# Fitting a minibinder to a bacterial effector-binding domain

Our target was a bacterial transcription activator effector binding domain-containing protein from Mycoplasmatota, possibly just one domain of it.

Target sequence: MAITLVQLEPRTLACVSDRDETLAFQKLETFLSEAGITPEHRYQNEMVMKKNGVRLALYIKYACVPSGMAKTKEIKVIDLPGGPAMSYRVSEAGYVALMDGDGRGALEEFMKENNLWWDLRQMIALAEPKDENGAVVYDILFPVKRK

The 84-residue starting minibinder: MSEEEELREFLTKAIRKFARIIPGGSEFVEELLEELEEGDPKKVFEDFLYELMEKYFDIQIDPDATDSTKDDILGLMYELMKFI

The two are predicted to dock like this:
């Protein structure tokens, strides 16, 4: 199935946001290159506001970094405690729908079937882009806790 | 009042409200108000909305941020969306 439960280790993420997705990517990659970091995982998210056919998105890029990394003016550093999460594999269209606030039915059904609630301490969805036979898909992590 | 004048008046009020919500916001107020006087109010509108989105993200990841501040920023963002 497209949704599975996983156990996440605690981790530190460098992150950056920009209205220009290419600039967000470039800023993070420059930081990683200058710090000599090859991250195990890269993630993304979007903060989307839609009304009357207008879509505005703030793009957020993340990378795993060593614990204790110092932030910069542009790069923020956050610590996530880990724990159980849903991993939801979606197409690119599915990713866009979720970022737009749609398409959560499968997640909610899975949560009901497994007695899960959202982990409100970690209200950050982390989408990892993957290559699947030449097409981009996303594994999106949604932190949860048991009822 | 023209649509442009209405937008300028609204933005002036919203930007000053932002200064009261966010610690250190008065510095941003002066910069945005100067841009509003000299520039295109539609550009200032978009820039201000993105600043609010950036601040909302910063507060979401800040373990010390209060729910009241998060709600105030979100409310202001939705007020701006009335002009879209």

Let's begin with the site, which lay mostly on the target's strands. The binder's third helix covered a hydrophobic patch including target M47, M49, L56, L58 and I60, and made salt bridges with target R19 and K76. Its fourth helix and tail rested around target M49 and K51.

Every structure and binding change here was computed, not measured. Each variant was built on, and compared with, the best design so far, which we'll call the incumbent.

## 1. M53W

With M53W, in the binder's third helix, computed binding went down sharply. The methionine had nestled among target M47, M49, A57 and L58. The new complex could not be modelled reliably, so we can only infer that tryptophan fitted that space poorly.

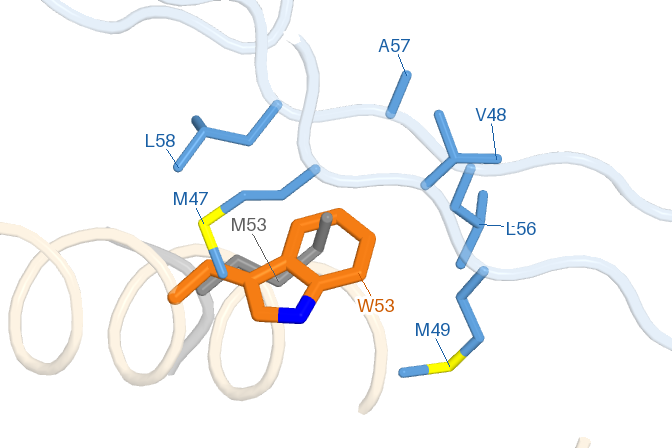
M53W, with the old side chain gray, the new one orange, and target M47, V48, M49, L56, A57 and L58 blue. In every panel, a dashed line is a polar contact in that particular model; the text goes by what most predictions agree on, which may be fewer bonds.

## 2. D47N/M53P

D47N/M53P was predicted to bind far worse, and its placement was uncertain. Asparagine removed the charge that had paired binder D47 with target R19, while proline probably disturbed the helix. We cannot separate their costs.

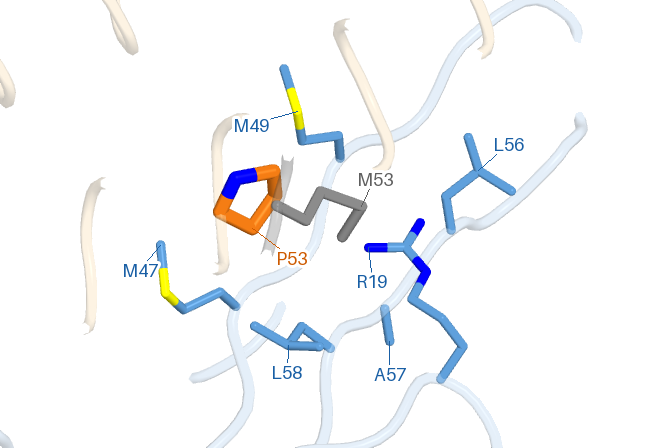
M53P near target R19, M47, M49 and L58.

## 3. D47Y/Y50T/I61H

D47Y/Y50T/I61H was computed to be strongly unfavorable. Binder Y50 had lain against target R19, L56, A57 and L58, hydrogen-bonding to the A57 backbone; threonine reached only R19. Binder Y47 lost the salt bridge, and H61 met target I124 instead of K76 and I78. Any of these losses could have mattered.

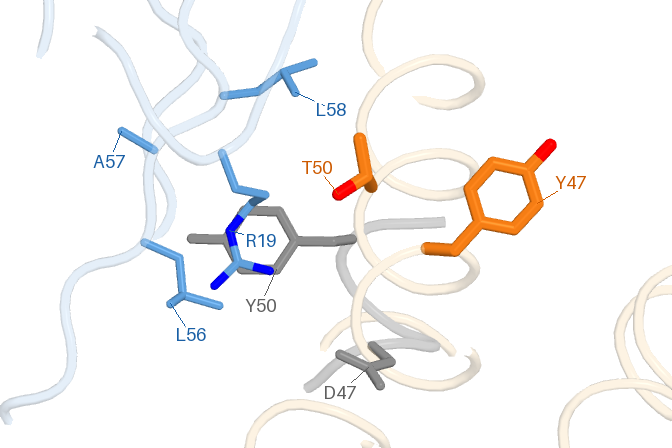
Y50T and D47Y with target R19, L56, A57 and L58.

## 4. L49V/Y78E

With L49V/Y78E, computed binding went up, and we had a new incumbent. The smaller binder V49 still touched target L56, as binder E46 and M53 now did too. In the fourth helix, E78 only grazed target M49, where tyrosine had rested. Perhaps the binder settled better around target L56, but neither mutation was tested alone.

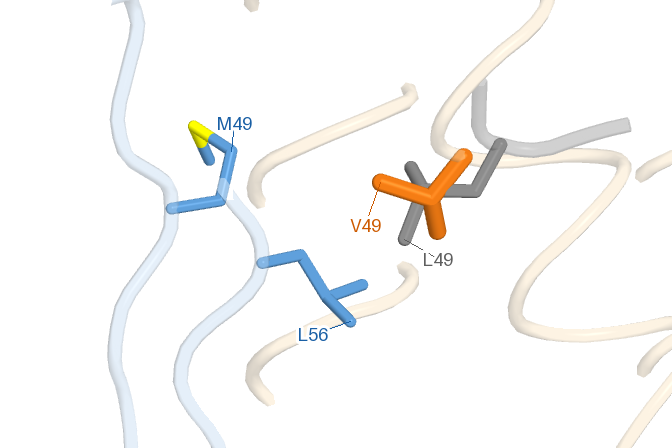
L49V beside target M49 and L56.

## 5. F57V

F57V was expected to hurt binding. The binder's phenylalanine had spanned target C15, S17 and I60, whereas valine reached only I60. Both side chains are hydrophobic, which suggests that this patch also needed the ring's reach and shape.

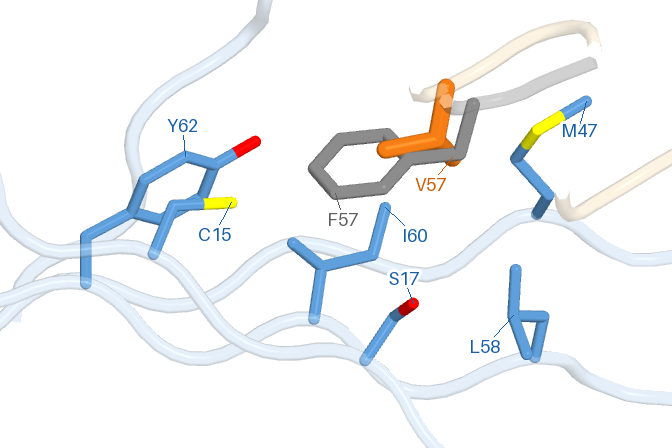
F57V facing target C15, S17, I60 and Y62.

## 6. D58E

D58E left computed binding essentially unchanged, so the incumbent stayed. Binder D58 had formed a salt bridge with target K76; the longer glutamate simply leaned against that lysine. The exact pairing apparently mattered little.

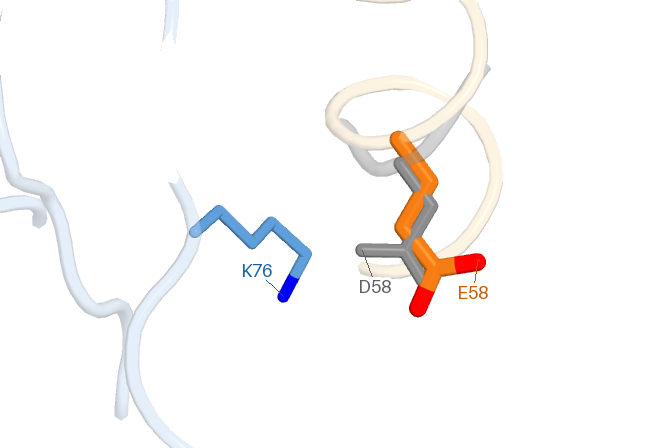
D58E next to target K76.

## 7. E46I/M81I

E46I/M81I was expected to be a weaker binder. Binder position 46 still met target L56. At binder position 81, isoleucine kept target M49 and K51 but lost K50. A flexible methionine may have followed that strand better than a branched side chain, although E46I could have contributed.

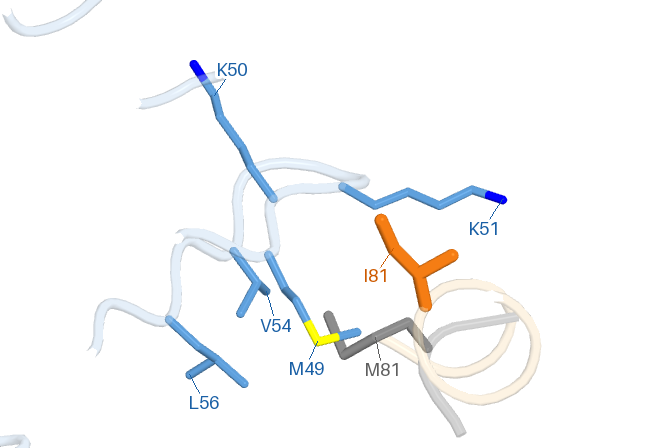
M81I with target M49, K50, K51, V54 and L56.

## 8. E46R/M53F/F57L

Computed binding went down with E46R/M53F/F57L. Binder R46 stayed on target L56, F53 added target V48 and A57, and L57 retained target C15 and I60. Farther along, however, binder M81 let go of target K50 and K51, and binder I84 left target V54. Extra bulk in the center may have displaced the binder's far end.

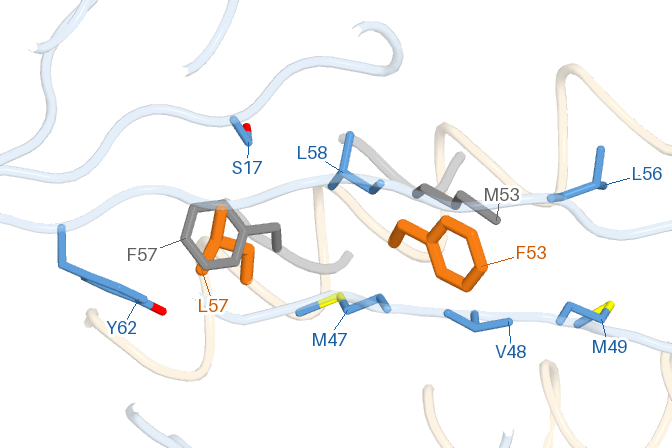
M53F and F57L among target S17, M47, V48, M49, L56, L58 and Y62.

## 9. M53Y/F57W/M81V

M53Y/F57W/M81V was predicted to bind much worse. Yet binder Y53 hydrogen-bonded to the backbone of target M49 and L56, and W57 reached target K76 and M123. Binder V81 lost target K50 but made a backbone hydrogen bond to K51. These contacts don't readily explain so large a drop; strain from the bigger rings is one possibility.

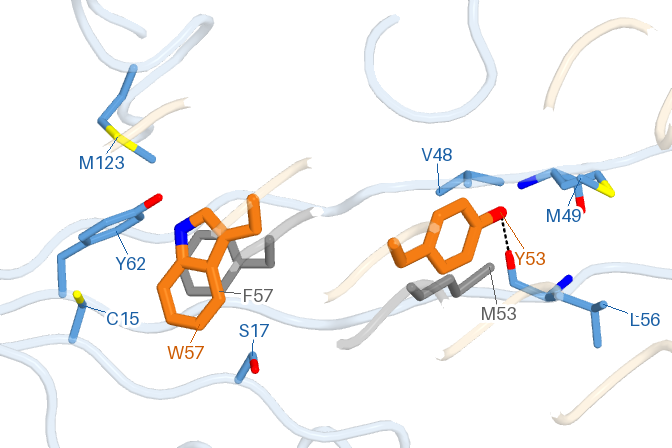
F57W and M53Y with target C15, V48, M49, L56 and M123.

## 10. E46M/M53Q/E54P

E46M/M53Q/E54P was expected to hurt binding severely, and no trustworthy arrangement emerged. Binder E54 had hydrogen-bonded to target S17. Proline could not replace that bond and probably distorted the helix, while glutamine made binder position 53 polar. The part played by E46M, at a position that had faced target L56, remained unclear.

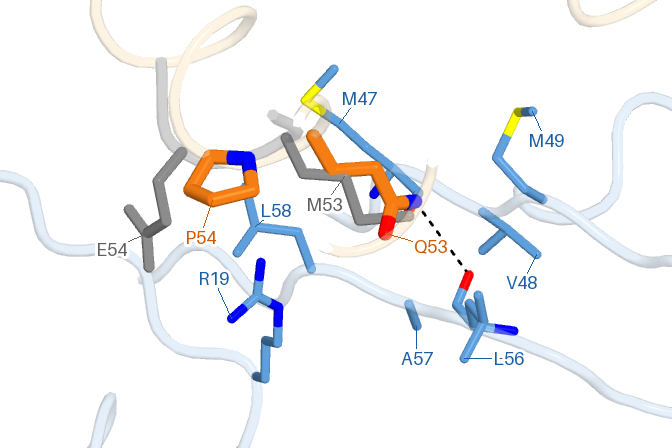
M53Q and E54P near target R19, M47, M49, L56 and L58.

## 11. I22E

I22E was computed to be favorable and joined the incumbent. Neither residue at this binder loop position made lasting contact with the target, so the interface offers no direct explanation. Glutamate may have suited the loop or the binder's overall charge better.

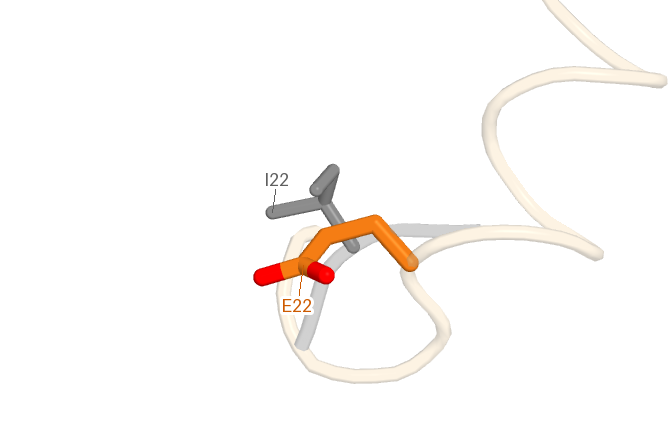
I22E in a binder loop, with no target residue close enough to draw.

## 12. F57D/K82D/I84L

The variant F57D/K82D/I84L was predicted to bind worse. Binder D57 only brushed target M47 and I60, giving up the ring's packing against C15, I60 and Y62. Binder L84 lost the backbone hydrogen bond to target N52, while D82 gained a salt bridge with target K51. Given F57V, losing the ring was a likely cost.

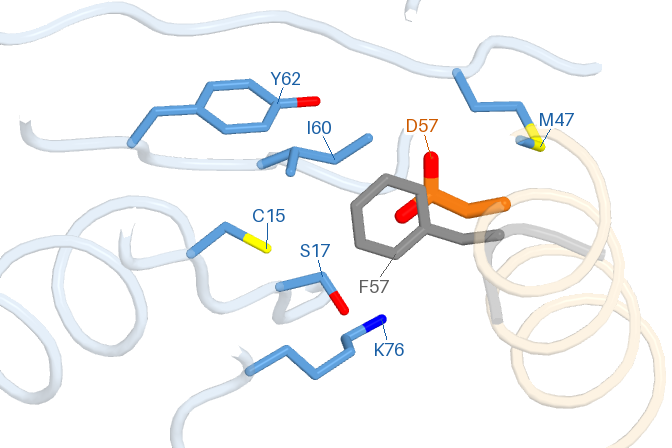
F57D facing target C15, M47, I60 and Y62.

## 13. L74Y

L74Y was predicted to bind about as well as the incumbent and was not kept. This fourth-helix leucine had made no consistent target contact, and tyrosine merely skimmed target M49, apparently too lightly to matter.

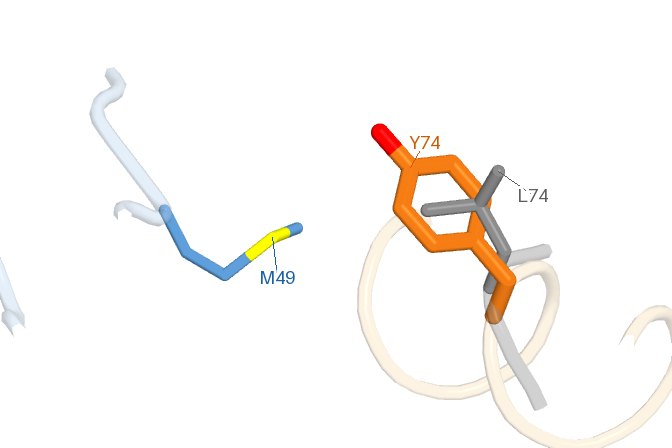
L74Y near target M49.

## 14. F57N/K70M/I84L

F57N/K70M/I84L was computed to be unfavorable. This time binder L84 kept the hydrogen bond to target N52 and added packing against M49 and K51. But binder N57 made only glancing contact with the ring's former patch, and M70 hardly reached target R121. Any benefit at the tail seemed insufficient to replace phenylalanine.

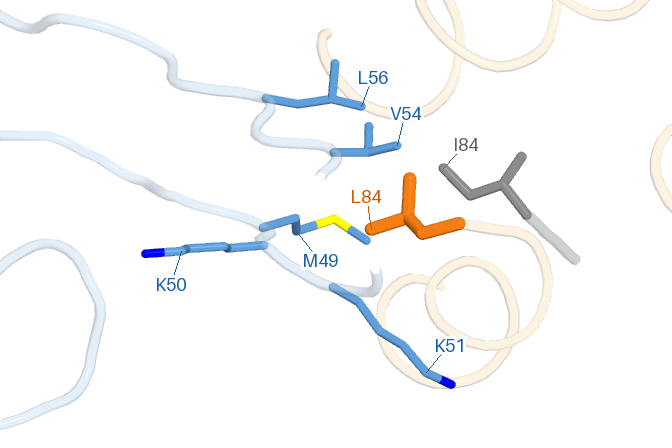
I84L alongside target M49, K50, K51, V54 and L56.

## 15. D47E/Y56D/Q60F

With D47E/Y56D/Q60F, computed binding went down steeply. Binder E47 preserved the salt bridge to target R19. Binder F60 traded a hydrogen bond to the target M123 backbone for packing against M123 and I124. Binder D56 still met target M47, but placing a charge against that nonpolar side chain may have been costly.

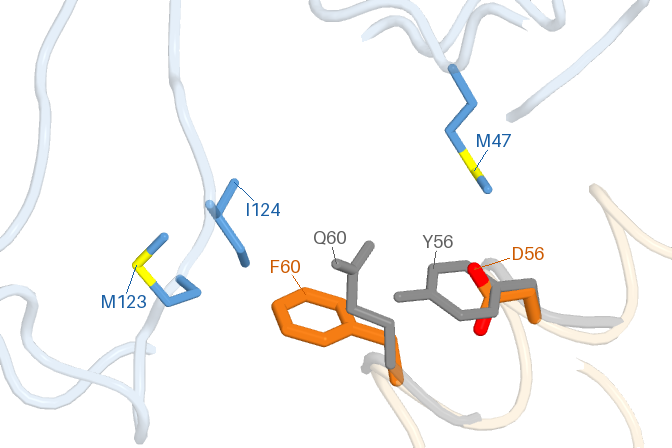
Q60F and Y56D with target M47, M123 and I124.

## 16. G25E/Q60I/K82D

G25E/Q60I/K82D was expected to be a stronger binder and became the incumbent. Binder E25 sat in a loop without steady target contact, and binder I60 gave up glutamine's hydrogen bond, only brushing target M123 and I124. Binder D82 replaced a like charge near target K51 with a salt bridge. Elsewhere, binder E54 paired with target K76, and F57 gained target M47 and K76. Better charge matching is plausible, but K82D had also appeared in a losing variant and was never isolated.

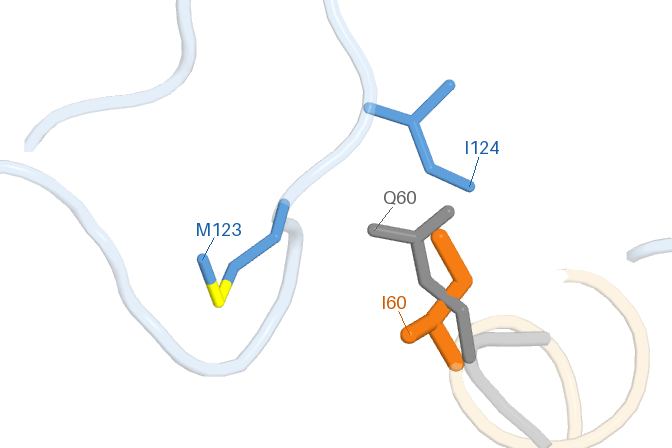
Q60I beside target M123 and I124.

## 17. E6I/I15R

E6I/I15R was expected to be a far weaker binder. Neither first-helix position held a target contact before or after, and binder F57 losing target K76 hardly explains the drop. Arginine in place of a hydrophobic residue may have unsettled the binder's own fold.

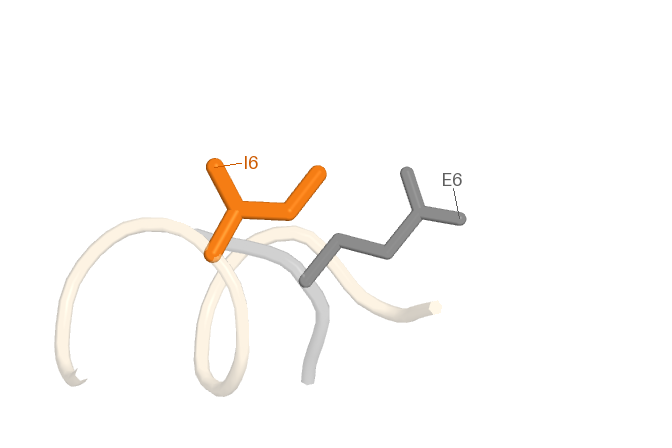
E6I, with the old binder laid onto the new pose and no target residue close enough to draw.

## What the predictions favor

The best design was variant 16, carrying I22E/G25E/L49V/Q60I/Y78E/K82D. It was predicted to bind far better than the start, with a confidently modelled interface.

Its sequence: MSEEEELREFLTKAIRKFARIEPGESEFVEELLEELEEGDPKKVFEDFVYELMEKYFDIIIDPDATDSTKDDILGLMEELMDFI

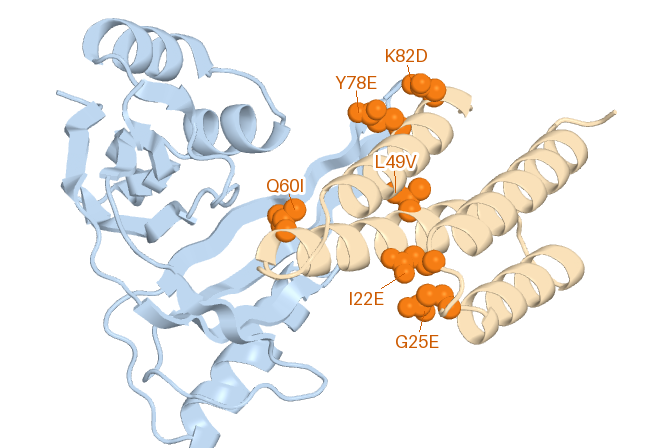
The whole final complex, with the target pale blue, the binder pale orange, and side chains that differ from the start as orange spheres.

So what should we take away? The predictions favored a hydrophobic center on the binder's third helix: flexible M53 among target M47, M49, L56 and L58, and aromatic F57 against target C15, I60 and Y62. Single mutations supported both choices. With less direct evidence, they favored keeping binder Y50 across target R19 and L56 to L58, binder Y56 on target M47, and binder M81 along target M49 to K51. A compact binder V49 sufficed against target L56.

Around that center, the favored design set acids opposite the target's basic residues: binder D47 with target R19, binder E54 and D58 with target K76, and binder D82 with target K51. Glutamate at binder loop position 22 was also predicted to help, without steady contact.

The predictions argued against aromatic bulk at binder position 53, small or polar replacements for F57, and prolines in the third helix. More tentatively, they argued against charges in place of binder I15 or Y56. For this target, they favored preserving the fit of the hydrophobic center and matching the charges around it.